Q: Which surface does this nanobody cover on its target, a zinc- or iron-chelating domain-containing protein from Bradyrhizobium?

Target: MGTSDERQCGDCTLCCKVMAIEALAKPVGRWCTHCKPGRGCAIYAGRPAECEAFTCLWLADGLLDQRWKPSRSKLVVTTSEDGVEIRCDPGSPNAWRREPYAAEIRAWAEEGERNDMTVVVIIGQRMILVTPEHEFDLGIIGPDERIVRELDGTKVVGATVVRATELDATSDVGGARSTG

Starting nanobody: EVQLQASGGGFVQPGGSLRLSCAASGYTRGTFAMGWFRQAPGKEREFVSAIRFFLGPKTYYADSVKGRFTISRDNSKNTVYLQMNSLRAEDTATYYCAPVDVRTLRVAVEDYDYWGQGTQVTVSS

A model of the two together, with the target as the first chain:
């Protein structure tokens, strides 16, 4: 058993740009003031709890190969309650459309449709829902907004944006599907 | 709300086979893997097998069942199966299905109210 196979961030700092950090009032898409891009976090040992708890999927999952390391791909892959989020460096907004990433994202969209999981590309605050047949560019999505899919069987035929409070109160109509 | 229904248990002689099924009534969003755990009387629950079905399928097995048990999923149904072959007395337990955290091979959600009663497998001469 090789104890030296553990992945580490090394010189990768992209999450310090693409992720919001509430404790530091750092918005998505802007470098954290404590980050030296390409070199690391100056306060790593004392970083906020939300940074300490965060692990990108490349670091955590052996199925994403070395091409997916965020410093190389310009993509930070994370998981959410609804599926997978691909957070693209706003400075390289087309990175997710280049191979091999485009092909793998399409494959994930096919898996997602079969499994009621979403695939979302996020560029700053802009969100694109990716399905096997469509890309639904939803524009800027605020923190109190949610994506609601319109389904025909398992296929996503539309997508809209609603306030999250409306889903909690009335989400049994036209919203996210439950296979219950 | 999500309810998971394990079924397919029974009495079987050593060397026999059973197929367990896990059906979900509802969907556990954010769960990329489902699997099986088992608990014999007086013992702690232990991991048996899991299947990851998003971001590339992968199967996981406890060493004690590898080569004898096969986990699978019907993609058109929200149903996971455990084919158990070459059953042994030590496989006797109540089998439960649950969402799995594949990094730790532990249950992803510790909420027995949603798991149901499990299904009994008894391997006896």
């Amino acid at each position: 058993m090789g104890t030296s196979d553990e992945r580490q961030c090394g010189d990768c700092t992209l999450c310090c740009k693409v992720m919001a950090i509430e404790a530091l009032a750092k918005p998505v898409g802007r470098w954290c003031t404590h980050c030296k891009p390409g070199r690391g976090c100056a306060i790593y040992a004392g970083r906020p709890a939300e940074c300490e708890a965060f692990t990108c999927l490349w670091l955590a999952d052996g199925l994403l190969d070395q091409r997916w390391k965020p410093s190389r791909s310009k993509l930070v892959v994370t998981t959410s309650e609804d599926g997978v989020e691909i957070r693209c460096d706003p400075g390289s907004p087309n990175a997710w459309r280049r191979e091999p990433y485009a092909a793998e994202i399409r494959a994930w969209a096919e898996e997602g449709e079969r499994n009621d999981m979403t695939v979302v590309v996020i560029i700053g605050q802009r969100m694109i829902l990716v399905t096997p047949e469509h890309e639904f560019d939803l524009g800027i999505i605020g923190p109190d907004e949610r994506i609601v899919r319109e389904l025909d069987g398992t296929k996503v035929v539309g997508a809209t944006v609603v306030r999250a409070t409306e889903l909690d109160a009335t989400s049994d109509v036209g919203g996210a599907r439950s296979t219950g | 709300e999500v309810q998971l229904q394990a079924s397919g248990g029974g009495f079987v002689q050593p060397g026999g086979s059973l197929r367990l099924s896990c059906a979900a009534s509802g969907y556990t969003r954010g769960t990329f893997a489902m699997g099986w755990f088992r608990q014999a009387p007086g013992k702690e629950r232990e991991f048996v097998s899991a299947i990851r079905f998003f971001l590339g399928p992968k199967t996981y097995y406890a060493d004690s069942v590898k080569g004898r048990f096969t986990i699978s999923r019907d993609n058109s149904k929200n149903t996971v199966y455990l084919q158990m072959n070459s059953l042994r007395a030590e496989d006797t337990a109540t089998y439960y299905c649950a969402p799995v955290d594949v990094r730790t091979l532990r249950v992803a959600v510790e909420d027995y109210d949603y798991w149901g009663q499990g299904t009994q497998v008894t391997v006896s001469s």

A: It covers the target's helix from W108 to N115, nearby M117, the strands and turn from T79 to V84, and a patch at D61 and L63. Numbering is sequential along each chain, with no antibody scheme, and substitutions are always in the binder. Every structure and binding effect here is computed, not measured.

Q: The first candidate has Y27F, F54Y, L55R and G56I. In CDR2, F54 and L55 pack on target V84 and W108, and the backbones of L55 and G56 hydrogen-bond to target E111. Would it beat the parent sequence?

A: Probably not; it is predicted to fall short. No reliable pose emerges. Arginine may suit that hydrophobic patch poorly, though any of the substitutions could contribute.

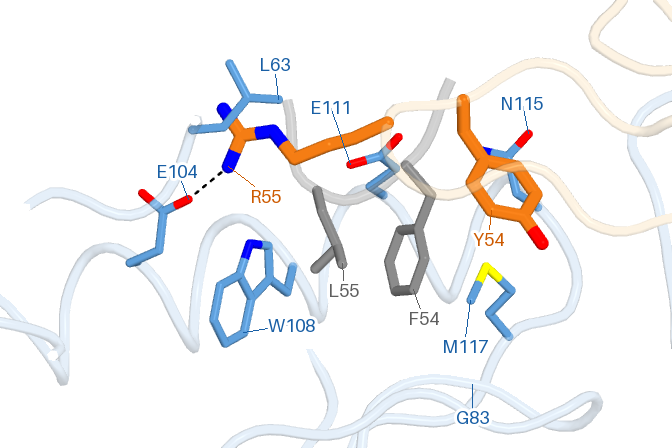
F54Y and L55R near target W108, E111 and M117, with old side chains gray, new ones orange and target residues blue. Dashes in these pictures mark polar contacts in a single prediction; only those that persist from model to model count as bonds in the text.

Q: Next are F32Y, L55V, P57S and R103T. F32, in CDR1, rests on target T79, G83 and M117, while P57 and R103 only graze the target. Better or worse?

A: Better, by prediction, so this becomes the parent sequence. Y32 hydrogen-bonds to target T79, V55 adds target L57 to its packing, and binder K58 and Y60 now bond to target D61. The added hydroxyl and compact valine plausibly both help.

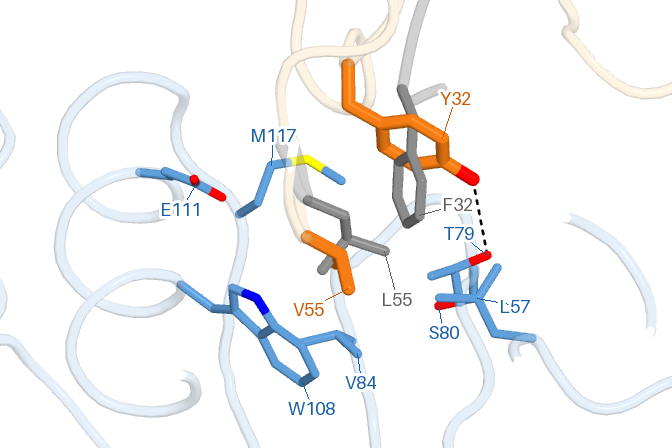
L55V and F32Y beside target L57, T79, V84 and W108.

Q: Does Y32L, F53N, F54N and G56I outperform that? F53 lies against target N115, and F54 against V84, G112 and M117, among others.

A: No; it is predicted to underperform badly, with no dependable pose. Removing three aromatic rings probably sacrifices too much packing.

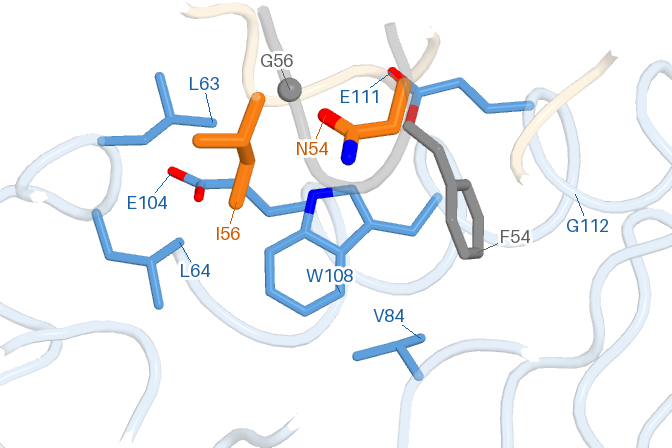
F54N and G56I, laid onto the parent's pose, near target V84, W108 and E111.

Q: Keep or cut T31R, R52Y, G56V and S57T? R52 in CDR2 forms a salt bridge with target D61 and packs on L63; T31 and S57 make glancing contact.

A: Cut; predicted binding worsens sharply, and the placement is uncertain. Tyrosine cannot replace the charge pair, and valine may crowd the glycine's position.

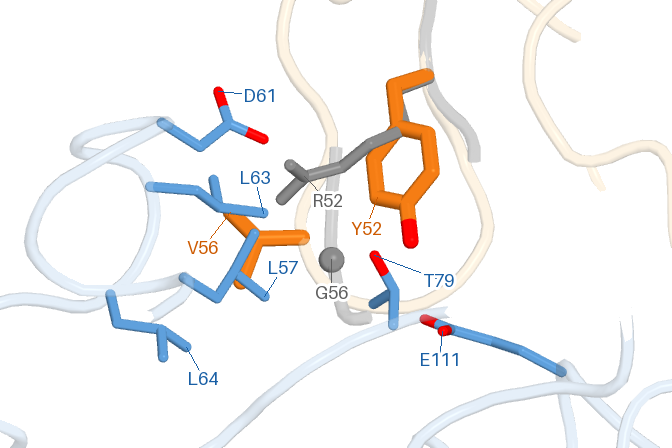
G56V and R52Y, laid onto the parent's pose, near target D61, L63 and E111.

Q: Would Y32I, R52M and K58R beat the parent sequence? Both R52 and K58 pair with target D61, and Y32 bonds to T79.

A: Probably not; the prediction falls far short and gives no trustworthy pose. Losing R52's charge and Y32's hydroxyl-bearing ring is a likelier cause than exchanging one positive residue for another.

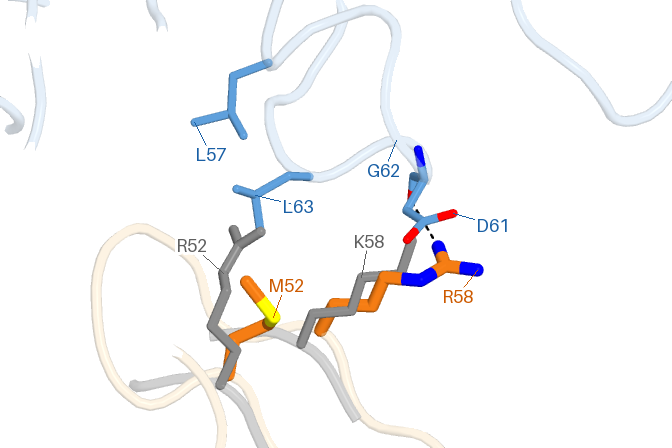
K58R and R52M near target D61 and L63.

Q: Is Y27R, T28Y, T31I and K58G better or worse? Y27 and T28 in CDR1 have no stable contacts, T31 brushes target M117, and K58 holds D61.

A: Better in the model, and all four carry forward. R27 forms a salt bridge with target D116, while Y28 packs on target N115 and bonds to it through its own backbone. These gains in CDR1 seem to outweigh the loss of K58's bonds.

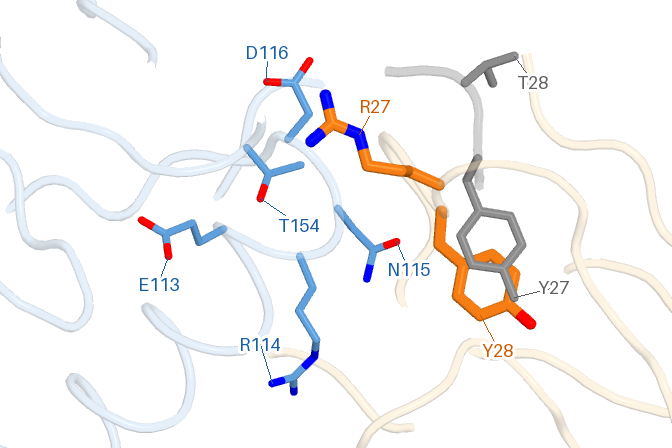
Y27R and T28Y beside target R114, N115 and D116.

Q: Does Y28K, R29I, G30N and S57Y outperform the new parent sequence? Y28 sits on target N115, R29 bridges target D82 and D116, and G30 and S57 touch only lightly.

A: No; predicted binding is far weaker, without a credible pose. Isoleucine cannot pair with those aspartates, which may explain much of the drop.

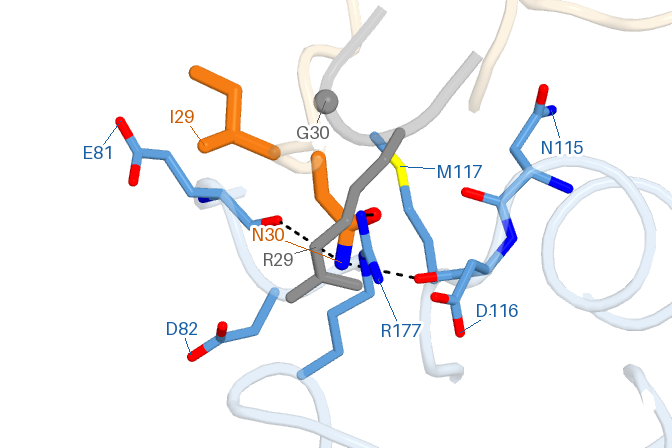
G30N and R29I near target E81, D82 and D116.

Q: What is the call on F53I, V102I and A108L? F53 now just brushes target E111, V102 in CDR3 grazes target L63, and A108 has no regular contact.

A: Keep; predicted binding improves, making this the parent sequence. I102 packs on target D61 and L63, perhaps because its extra carbon closes a gap. The other two add no contacts, though their effects cannot be separated.

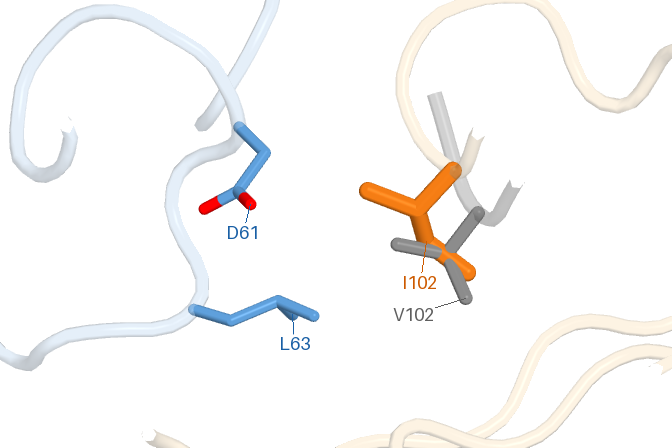
V102I beside target D61 and L63.

Q: Would R27G, G30R, F54M and T103V beat it? R27 lies along target R114 to D116, G30 skims E81 and M117, F54 packs on W108, E111, G112 and M117, and T103 meets D61.

A: Probably not; it is expected to fall short. M54 keeps the same neighbors, but G27 loses its contacts and V103 shifts to target A60. R30 pairs with target D82 and D116, near positively charged R149, while binder R29 loses D82. The two binder arginines may be competing.

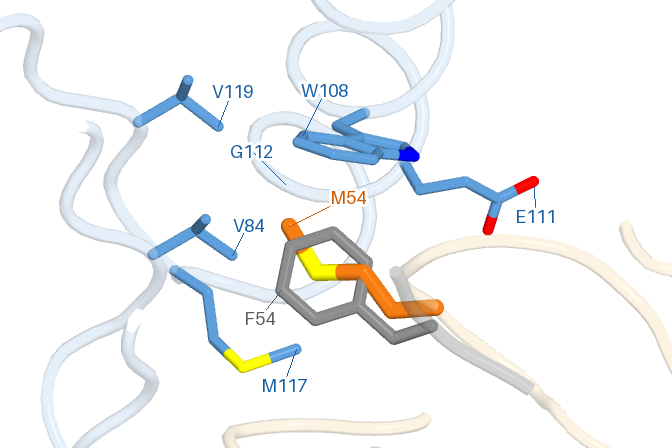
F54M among target W108, E111, G112 and M117.

Q: Better or worse with G30I, G58E and L105F? Both glycines make only slight contact, and L105 in CDR3 rests on target M1.

A: Much worse, as predicted, and no pose is convincing. Isoleucine may crowd CDR1, and glutamate could be repelled by target D61.

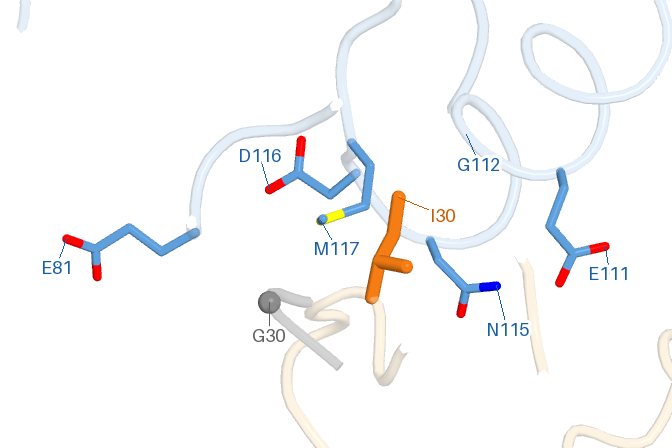
G30I, laid onto the parent's pose, near target E81, D116 and M117.

Q: Does R29K, G56L and G58I outperform the parent sequence? R29 holds target D82 and D116, G56 now skims target L63, L64 and W108, and G58 skims L63.

A: No; it is computed to underperform heavily, with its position unresolved. Lysine offers fewer hydrogen bonds than arginine, and replacing both glycines may strain CDR2.

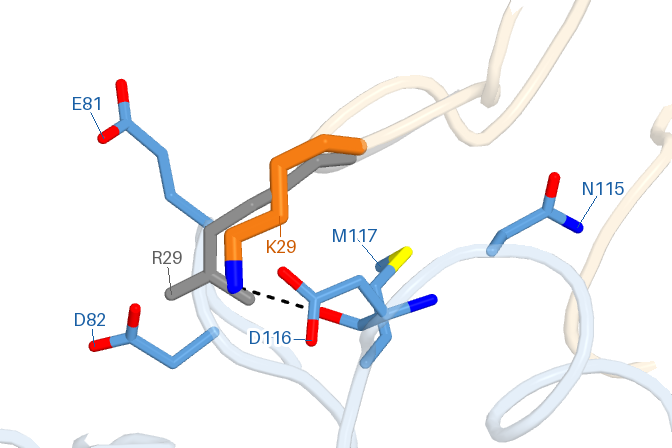
R29K near target D82 and D116.

Q: Keep or cut Y32F, V55L, S57R and T103R? Y32 bonds to the backbone of target S80 and G83, V55 packs on target L57, V84 and W108, S57 grazes L63, and T103 meets D61.

A: Cut; modelled binding worsens. F32 keeps packing but loses those hydrogen bonds, L55 loses target L57, R57 finds no partner, and R103 shifts to target A60. This supports a role for the hydroxyl and the valine without isolating either.

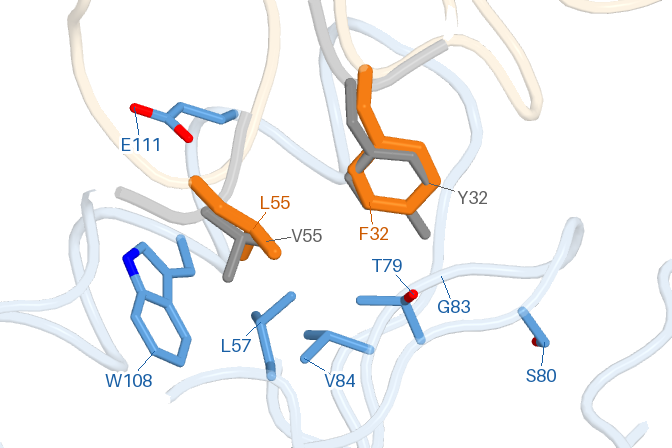
V55L and Y32F near target L57, S80, G83 and W108.

Q: Would R29K, F54Y, V55L and G56F beat the parent sequence? R29 pairs with the target's two aspartates, and the other three adjoin target W108.

A: Probably not; it is predicted to fall far short. Y54, L55 and F56 all contact target W108, but K29 loses the salt bridge to D116, and binder Y28 and N78 lose their bonds to target N115. Extra bulk in CDR2 may shift the binder at the expense of these contacts.

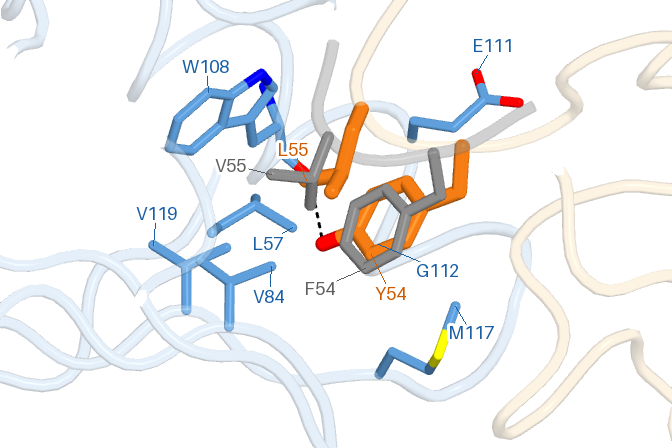
F54Y and V55L near target V84, W108 and M117.

Q: Does V109N alone leave binding better or worse? V109 in CDR3 has no lasting target contact.

A: Better, by prediction, and it carries forward. N109 has no lasting contact either. Binder N75 gains packing on target E111 while R73 loses its salt bridge there, so the contacts do not explain the improvement.

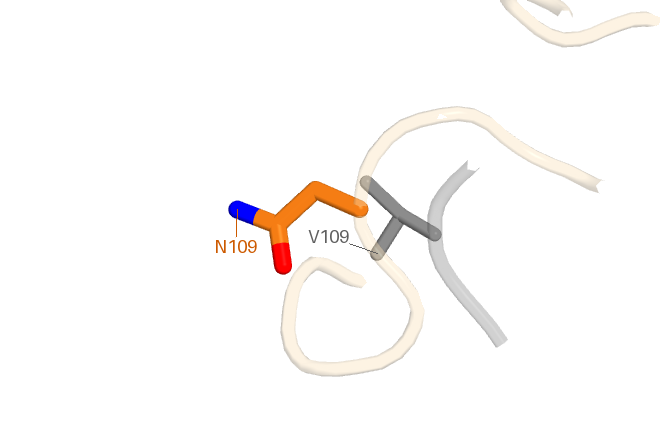
V109N, with no target residue close enough to draw.

Q: Does Y28P, Y32P, R52K and I53L outperform that? Y28 bonds to target N115, Y32 to S80 and G83, and R52 to D61, while I53 brushes E111.

A: No; it is predicted to underperform severely and lacks a reliable pose. The prolines remove two rings and may distort CDR1, and lysine may not reproduce arginine's geometry.

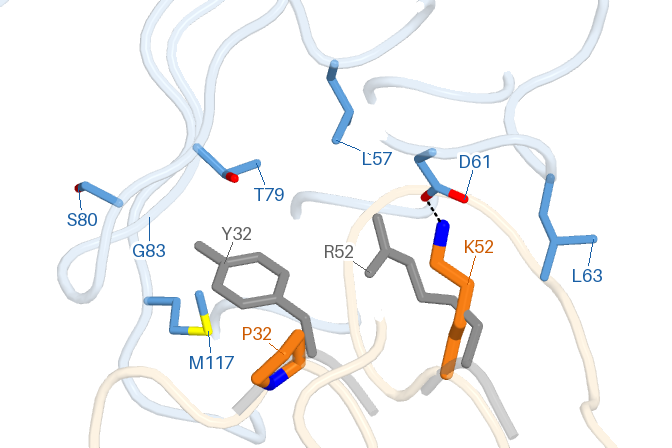
Y32P and R52K near target D61, T79, S80 and G83.

Q: Which design is best overall?

A: The V109N candidate, which has a confident modelled interface and is predicted to bind far better than the start. It combines Y27R, T28Y, T31I, F32Y, F53I, L55V, P57S, K58G, V102I, R103T, A108L and V109N.

Final sequence: EVQLQASGGGFVQPGGSLRLSCAASGRYRGIYAMGWFRQAPGKEREFVSAIRIFVGSGTYYADSVKGRFTISRDNSKNTVYLQMNSLRAEDTATYYCAPVDITTLRVLNEDYDYWGQGTQVTVSS

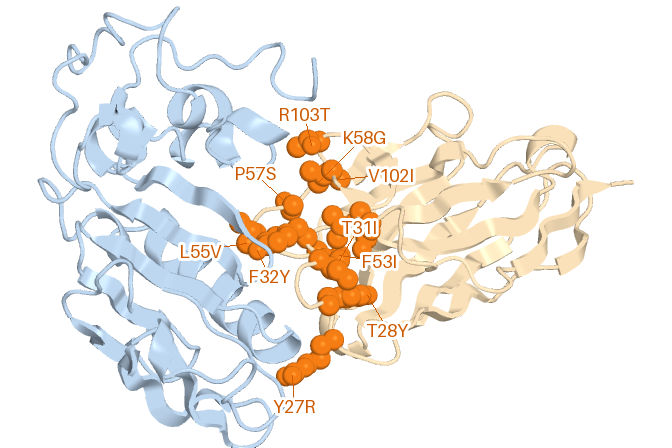
The final complex, with target pale blue, binder pale orange and side chains that differ from the start as orange spheres.

Q: What does this target want from a binder?

A: The predictions favor arginines facing its acidic residues: binder R29 at target D82 and D116, R27 beside D116, and R52 at D61. They favor tyrosine at 28 against target N115, and at 32, where the hydroxyl can reach the backbone of target S80 and G83. Hydrophobic packing comes from binder F54 on target W108 and M117, compact V55 on target L57, V84 and W108, and I102 on target L63. Binder Y60 and T103 add contacts at target D61, while framework N75 and N78 bond to target E111 and N115.

The predictions disfavor replacing R29 or R52, even with lysine, giving up Y32 or F54, and putting larger residues in place of G30 or G56. Those substitutions all come in groups, so each warning is an inference.